Biochemist: A tryptophan near the end of the chain stands out in this site on UPF0102 protein A2083_08555, from an unclassified Gemmatimonadota bacterium. We have a three-helix minibinder against it.

The target sequence is MLKSDPSTWTDPRHRAGVAAERLAAELLRREGYEVLEHRYRFHRHDVDLVARRGATVVFVEVKVRTGTAYGGAAQAITPRKRLELTRAASAWLQRHGRPEDGARFDVIAVDADRVEWLQSAFRPGWR

The starting binder is MDEEYIKPKKDKEKLKKFLKKSMKYFRKKVKKFKEDTNKENREKLKENLEEIFFKIYLLFFFFRSFGSDELIAEYKKVKKILLSL

In silico complex, binder last:
Amino acid sequence: MLKSDPSTWTDPRHRAGVAAERLAAELLRREGYEVLEHRYRFHRHDVDLVARRGATVVFVEVKVRTGTAYGGAAQAITPRKRLELTRAASAWLQRHGRPEDGARFDVIAVDADRVEWLQSAFRPGWR
Amino acid sequence: MDEEYIKPKKDKEKLKKFLKKSMKYFRKKVKKFKEDTNKENREKLKENLEEIFFKIYLLFFFFRSFGSDELIAEYKKVKKILLSL
């Protein structure tokens, strides 16, 4: 148990989120990624997982699905969440990145025992 | 942004150098892309270039408020190169 508020320890969604993050981390490892961070935080911005394979660093958002209330992994990340991910990823890269590194944002959606992995789920406009 | 901790002036220069090295590496990879005639290799190289540029974007996003004119100009050139591929 990390530094979660005690009131969240009995929240089923908090426990489901922790389990989903562990499944996502195992999927990443199976695909040859080294998981570098679990719940990386920079100030009030966080990223669920940070992983690397070769020169690719992946910042991962893990989503838990419960029935028909949610779409697939392609469900849009809110503009606020994109900004939070951007800031946390920038902080991580400034401290740990290498000149040859590339970066990618992925979403891993977990629905019971099924996992859907959307690579490059978020790309800012290049203009 | 409120509480982005900005370290002493030497740390800013170190980060500027890191961003410059990242952009230099991007240009090196563009050269490899242009030299490669295999379609599948070119597709993989382009994907890699997009990932490298995304890292550059993330780093540059943090530096927008105190980046030098030189750094901004170099970023814009790198972006134009990516869009032209």

How do they meet?

Structural biologist: Mainly through the binder's second helix, with the first beside the target's P99 loop and the third against its W126. All structures and binding effects here are computed, and would need experiments to confirm them.

Biochemist: Is the binder with Y5F and E50L a gain or a loss for binding, in your view?

Structural biologist: Seemingly neither; a predicted wash. F5 reaches the target's R87, where the tyrosine had no steady partner. L50 gives up a salt bridge to the target's R123 and leans on W126 instead. The changes may cancel, and the starting design stays.

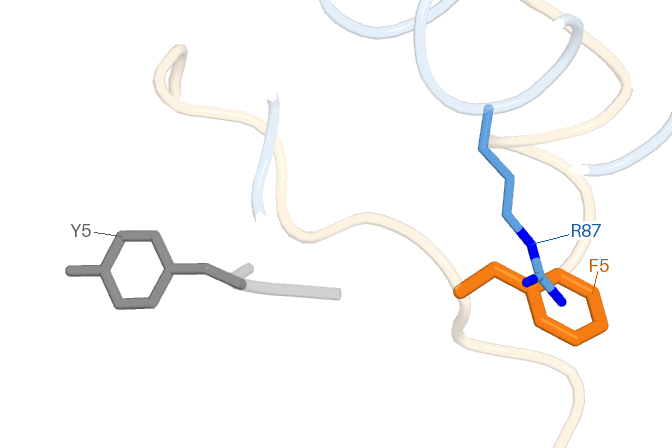
Y5F near target R87, with the old binder laid onto the new pose; old side chains are gray, new ones orange and target residues blue. Each close-up shows one of several predicted models, with close polar atoms joined by dashes; the text counts only contacts that most of the models share.

Biochemist: Suppose F18L and K21E were present. Would this become a poorer binder?

Structural biologist: No, a better one, by prediction. Both sit in the first helix and keep their target partners: G97, R98 and P99 for position 18, and P99 for position 21. The contacts don't explain the gain, and neither mutation can be credited alone. Both carry forward in the best design so far.

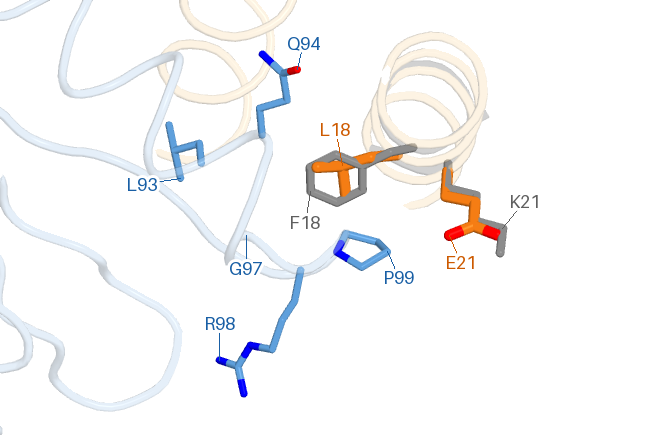
F18L and K21E beside target G97, R98 and P99.

Biochemist: What's the likely effect of F53M with L83F?

Structural biologist: Likely no real change in predicted binding. M53, in the second helix, lies against the target's W126 as the phenylalanine did, and F83, in the third, covers a ring that leucine only grazed. Extra bulk there seems to buy little, so neither is kept.

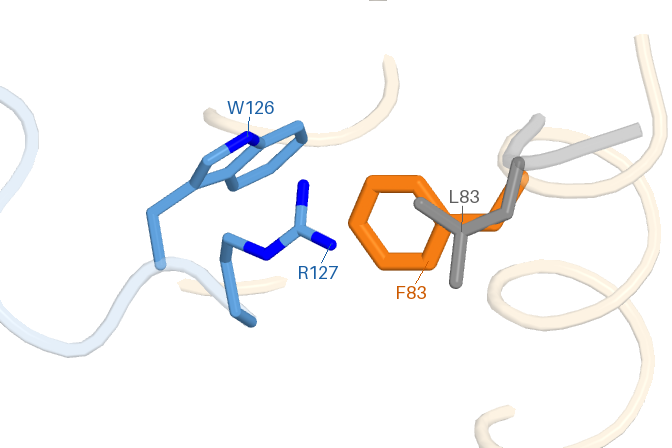
L83F beside target W126 and R127.

Biochemist: Would swapping the best design so far for the M1F and Y25K variant improve our hit?

Structural biologist: No, it is a predicted setback. Position 1 has no steady target contact either way. K25, in the first helix, still meets the target's P99 and E100, but an aromatic ring may suit proline better than a flexible lysine does.

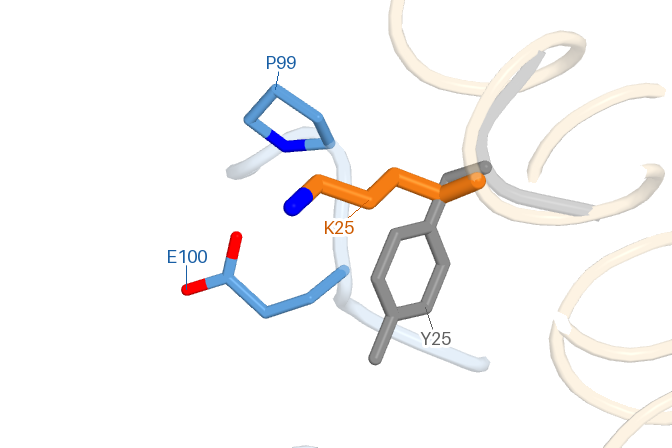
Y25K beside target P99 and E100.

Biochemist: Is F53E with F54H a gain or a loss?

Structural biologist: Seemingly a wash in the model. E53 lets go of the target's W126. Next along the second helix, F54 lay across the target's A103, R104, F105, P124 and W126; histidine keeps A103 and P124 and hydrogen-bonds to the A103 backbone. Neither phenylalanine appears essential, but we keep both.

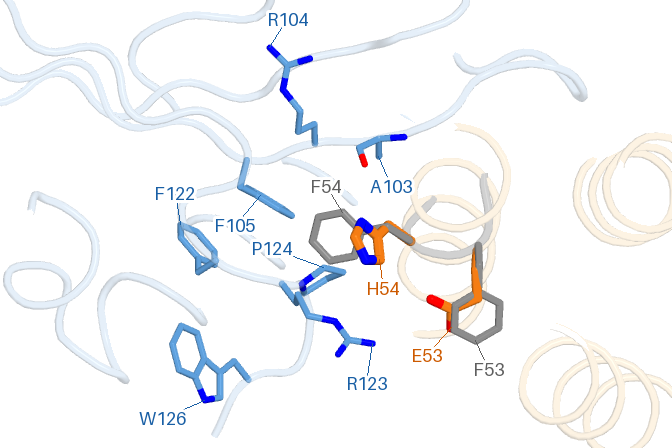
F53E and F54H near target A103, P124 and W126.

Biochemist: Suppose K14S and L59Q were present. Would binding suffer?

Structural biologist: No, it is predicted to be about as good as before. K14 only brushed the target's Q94 and R95, while L59 rested on its L93. Neither replacement holds a steady contact, though binder E51 gains a salt bridge to target R104, which may compensate. The pair is dropped.

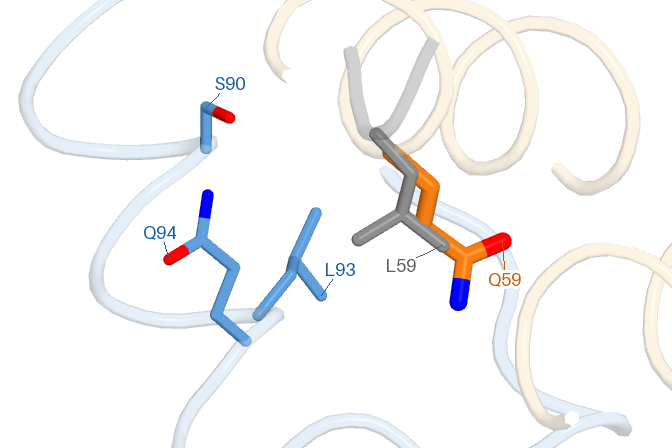
L59Q near target S90, L93 and Q94.

Biochemist: What's the likely effect of E3Q and K55R?

Structural biologist: Likely a large loss in predicted binding. K55, in the second helix, hydrogen-bonds to the backbone of the target's R98, P99 and D101. Arginine keeps the charge but only the R98 bond, perhaps because its broad, flat tip fits that loop poorly. Q3, in the N-terminal tail, gains a bond to the target's R41 backbone, yet the pair still fares badly.

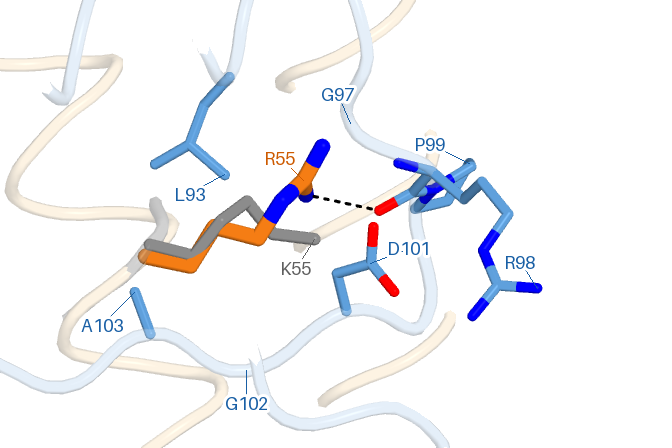
K55R at the target loop containing R98, P99 and D101.

Biochemist: Would swapping in E4S and K55E improve our hit?

Structural biologist: No, the prediction is a severe setback. E4 touched the target's F42 and hydrogen-bonded to H45, but the variant has no reliable placement, so I can't describe its contacts. Glutamate at 55 cannot donate lysine's hydrogen bonds, and backbone carbonyls would plausibly repel it.

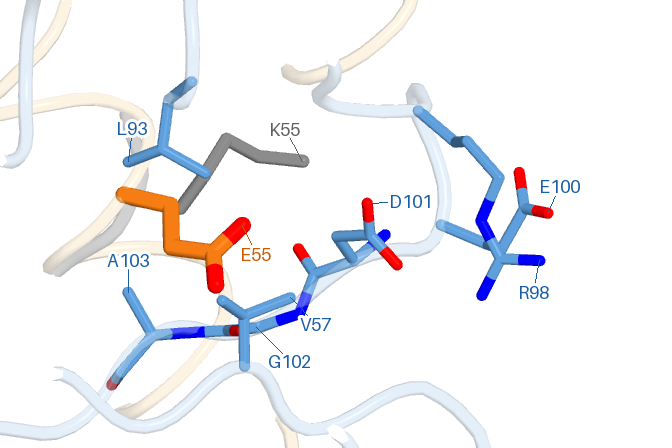
K55E near target R98, E100 and D101, with the variant laid onto the earlier design's pose.

Biochemist: Do Y25W and F54I make a gain or a loss?

Structural biologist: Seemingly neither, as computed. W25 keeps the tyrosine's contacts with the target's P99 and E100. I54 covers much the same target patch as phenylalanine, trading R104 for R123. Both substitutions look tolerated, and the best design so far is unchanged.

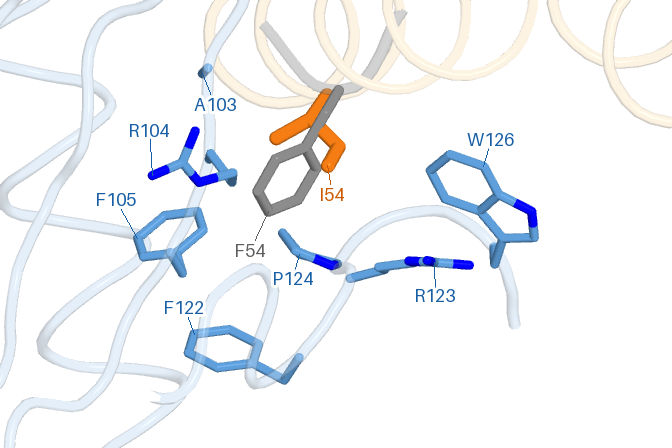
F54I among target A103, F105, R123, P124 and W126.

Biochemist: Suppose Y5F and L83F were present together. Would it be a poorer binder?

Structural biologist: No, it is expected to do about as well. F5 just skims the target's R87, and F83 again settles against its W126. Each mutation has now appeared in two pairings without an evident benefit, and neither carries forward.

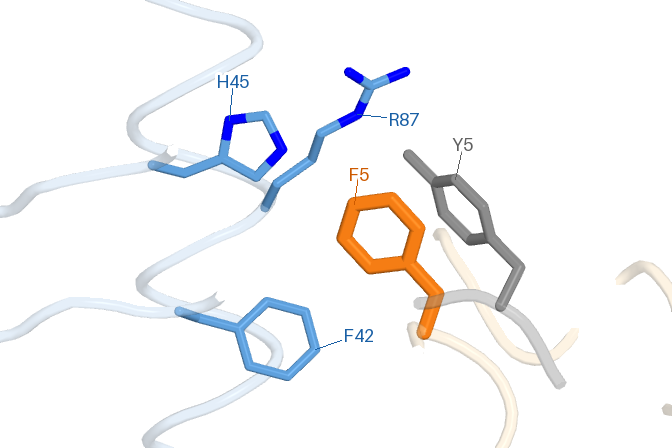
Y5F with target F42, H45 and R87.

Biochemist: What's the likely effect of F54D and G67V?

Structural biologist: Likely a gain in predicted binding. D54 gives up phenylalanine's contacts with the target's A103, R104 and F105, but keeps P124, forms a salt bridge with R123 and hydrogen-bonds to W126. Binder Y57 also gains contact with target G125 and W126, including a bond to the G125 backbone.

A carboxylate suits an arginine and an indole NH, which may explain why this design advances where those with histidine or isoleucine did not. V67 sits in a loop without steady target contact, though it could contribute indirectly. Both join the best design so far.

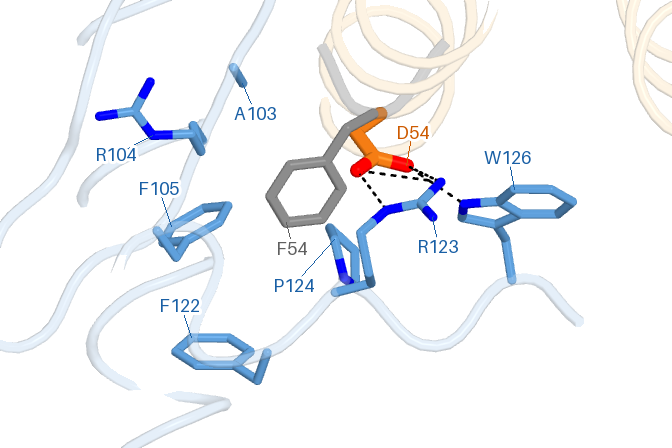
F54D beside target R123, P124 and W126.

Biochemist: Would swapping that for the Y57L and F62M variant improve our hit?

Structural biologist: No, it is a major setback in the model, and the binder docks differently. In the second helix, Y57 lay along the target's P124 to W126, and F62 against its L83, T86, R87 and S90. Now L57 meets target S90, L93 and Q94, while M62 meets A103 to F105 and P124. The two rings may together set the helix's orientation.

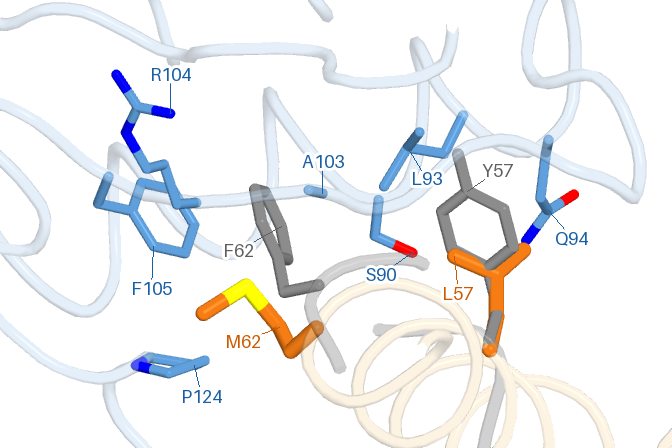
Y57L and F62M near target L93, Q94, F105 and P124, with the old binder laid onto the new pose.

Biochemist: Is Y25F with K55A a gain or a loss?

Structural biologist: Seemingly a heavy loss, with no trustworthy complex predicted. Y25F removes only a hydroxyl near the target's P99 and E100, whereas alanine removes the amine that bonded to that loop's backbone. I suspect K55A, although it isn't tested alone.

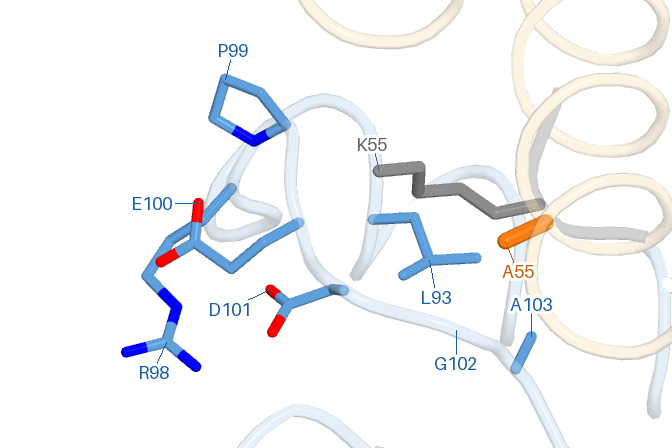
K55A near target R98, P99 and D101, with the variant laid onto the earlier design's pose.

Biochemist: Suppose E4Q and K55S were present. Would binding weaken?

Structural biologist: Yes, the model makes it a poorer binder. Q4 leaves the target's F42 and only grazes H43. S55 bonds to the target's D101 backbone but loses R98 and P99, and a new bond from binder S22 to P99 doesn't rescue the design. Serine is probably too short to stand in for lysine.

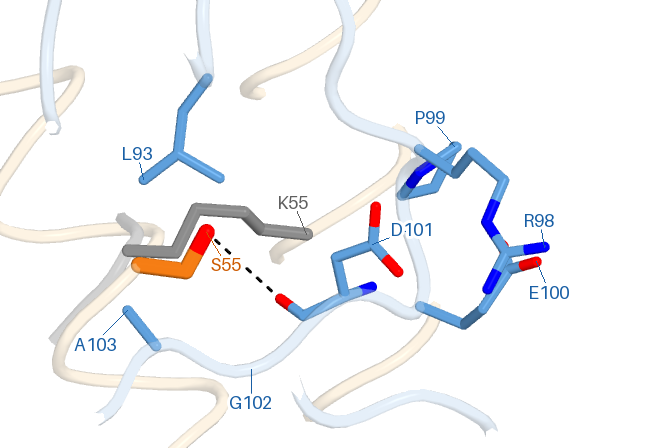
K55S near target R98, P99, D101 and G102.

Biochemist: What's the likely effect of Y57H and F62I?

Structural biologist: Likely a loss in predicted binding. H57 keeps only the target's W126, losing P124 and the G125 backbone bond. I62 keeps only S90 on the target helix. Both smaller side chains seem to leave useful surface uncovered.

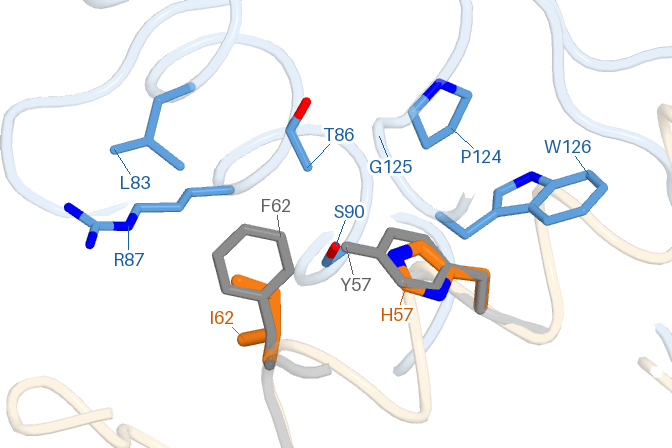
Y57H and F62I with target L83, T86, R87, S90 and P124 to W126.

Biochemist: Would swapping in L59M and F62K improve our hit?

Structural biologist: No, a setback is predicted. M59 has only a light hold on the target's L93 and Q94, where leucine sat closely. K62 loses the ring's contacts and puts a positive charge near the target's R87, a likely repulsion. Binder Y57 also loses its bond to target G125.

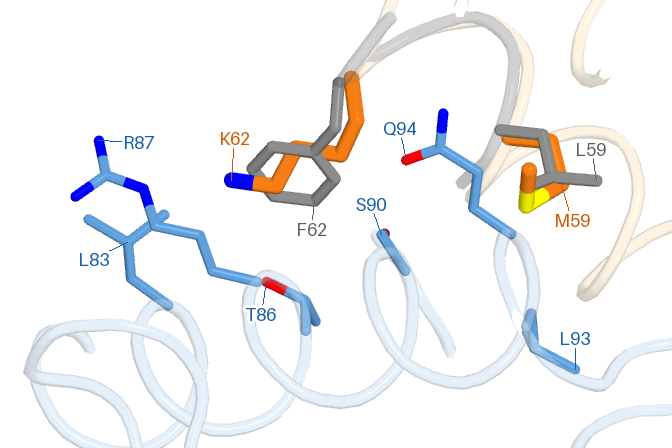
L59M and F62K along the target helix bearing R87, S90, L93 and Q94.

Biochemist: Are I6A and L15F a gain or a loss?

Structural biologist: Seemingly a wash by prediction. Position 6, in the tail, has no steady target contact before or after. F15, in the first helix, makes fuller contact with the target's Q94 than leucine did, to no evident advantage. Neither is kept.

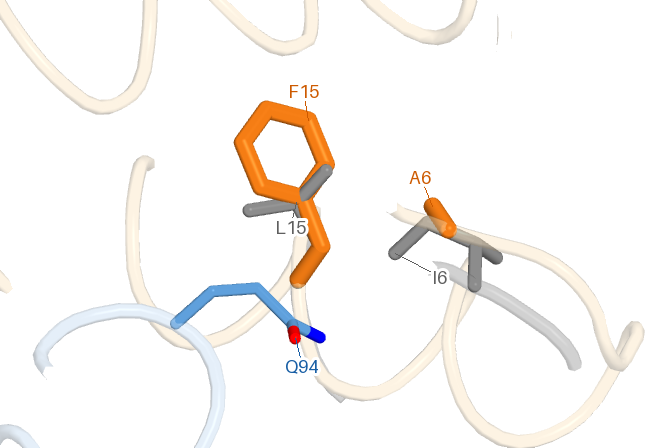
I6A and L15F, with target Q94.

Biochemist: Which design comes out best overall?

Structural biologist: The one with F18L, K21E, F54D and G67V. It is predicted to bind better than the start, with a confidently modelled interface.

Its sequence is MDEEYIKPKKDKEKLKKLLKESMKYFRKKVKKFKEDTNKENREKLKENLEEIFDKIYLLFFFFRSFVSDELIAEYKKVKKILLSL

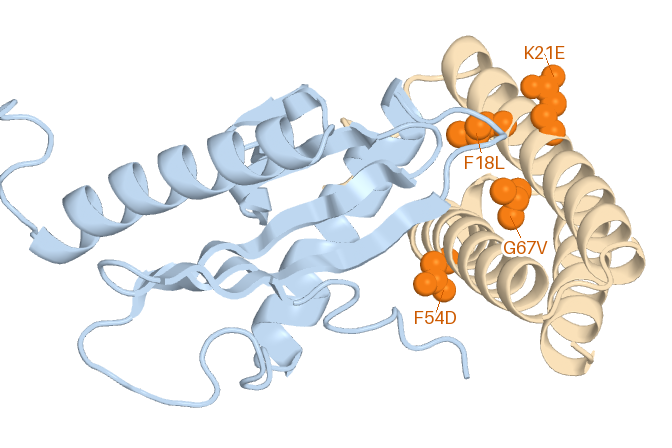
The whole final complex, with the target pale blue, the binder pale orange and side chains that differ from the start as orange spheres.

Biochemist: So what does this target want from a binder?

Structural biologist: The predictions favor a second helix that carries most of the interface. They favor lysine at 55, bonding to the backbone of the target's R98, P99 and D101; every design replacing it fares worse, even with arginine. They favor tyrosine at 57 along the target's P124 to W126, and phenylalanine at 62 against its L83, T86, R87 and S90. Position 54 tolerates varied side chains, but the best design has aspartate facing the target's R123 and W126.

In the first helix, the models favor L18 with E21, and probably an aromatic residue at 25, beside the target's P99. Extra bulk at binder positions 15 and 83 brings no predicted gain. These mutations all come in pairs, so individual roles remain inferences, but the predictions argue against replacing K55, shrinking the rings at 57 and 62 together, or putting a positive charge beside the target's R87.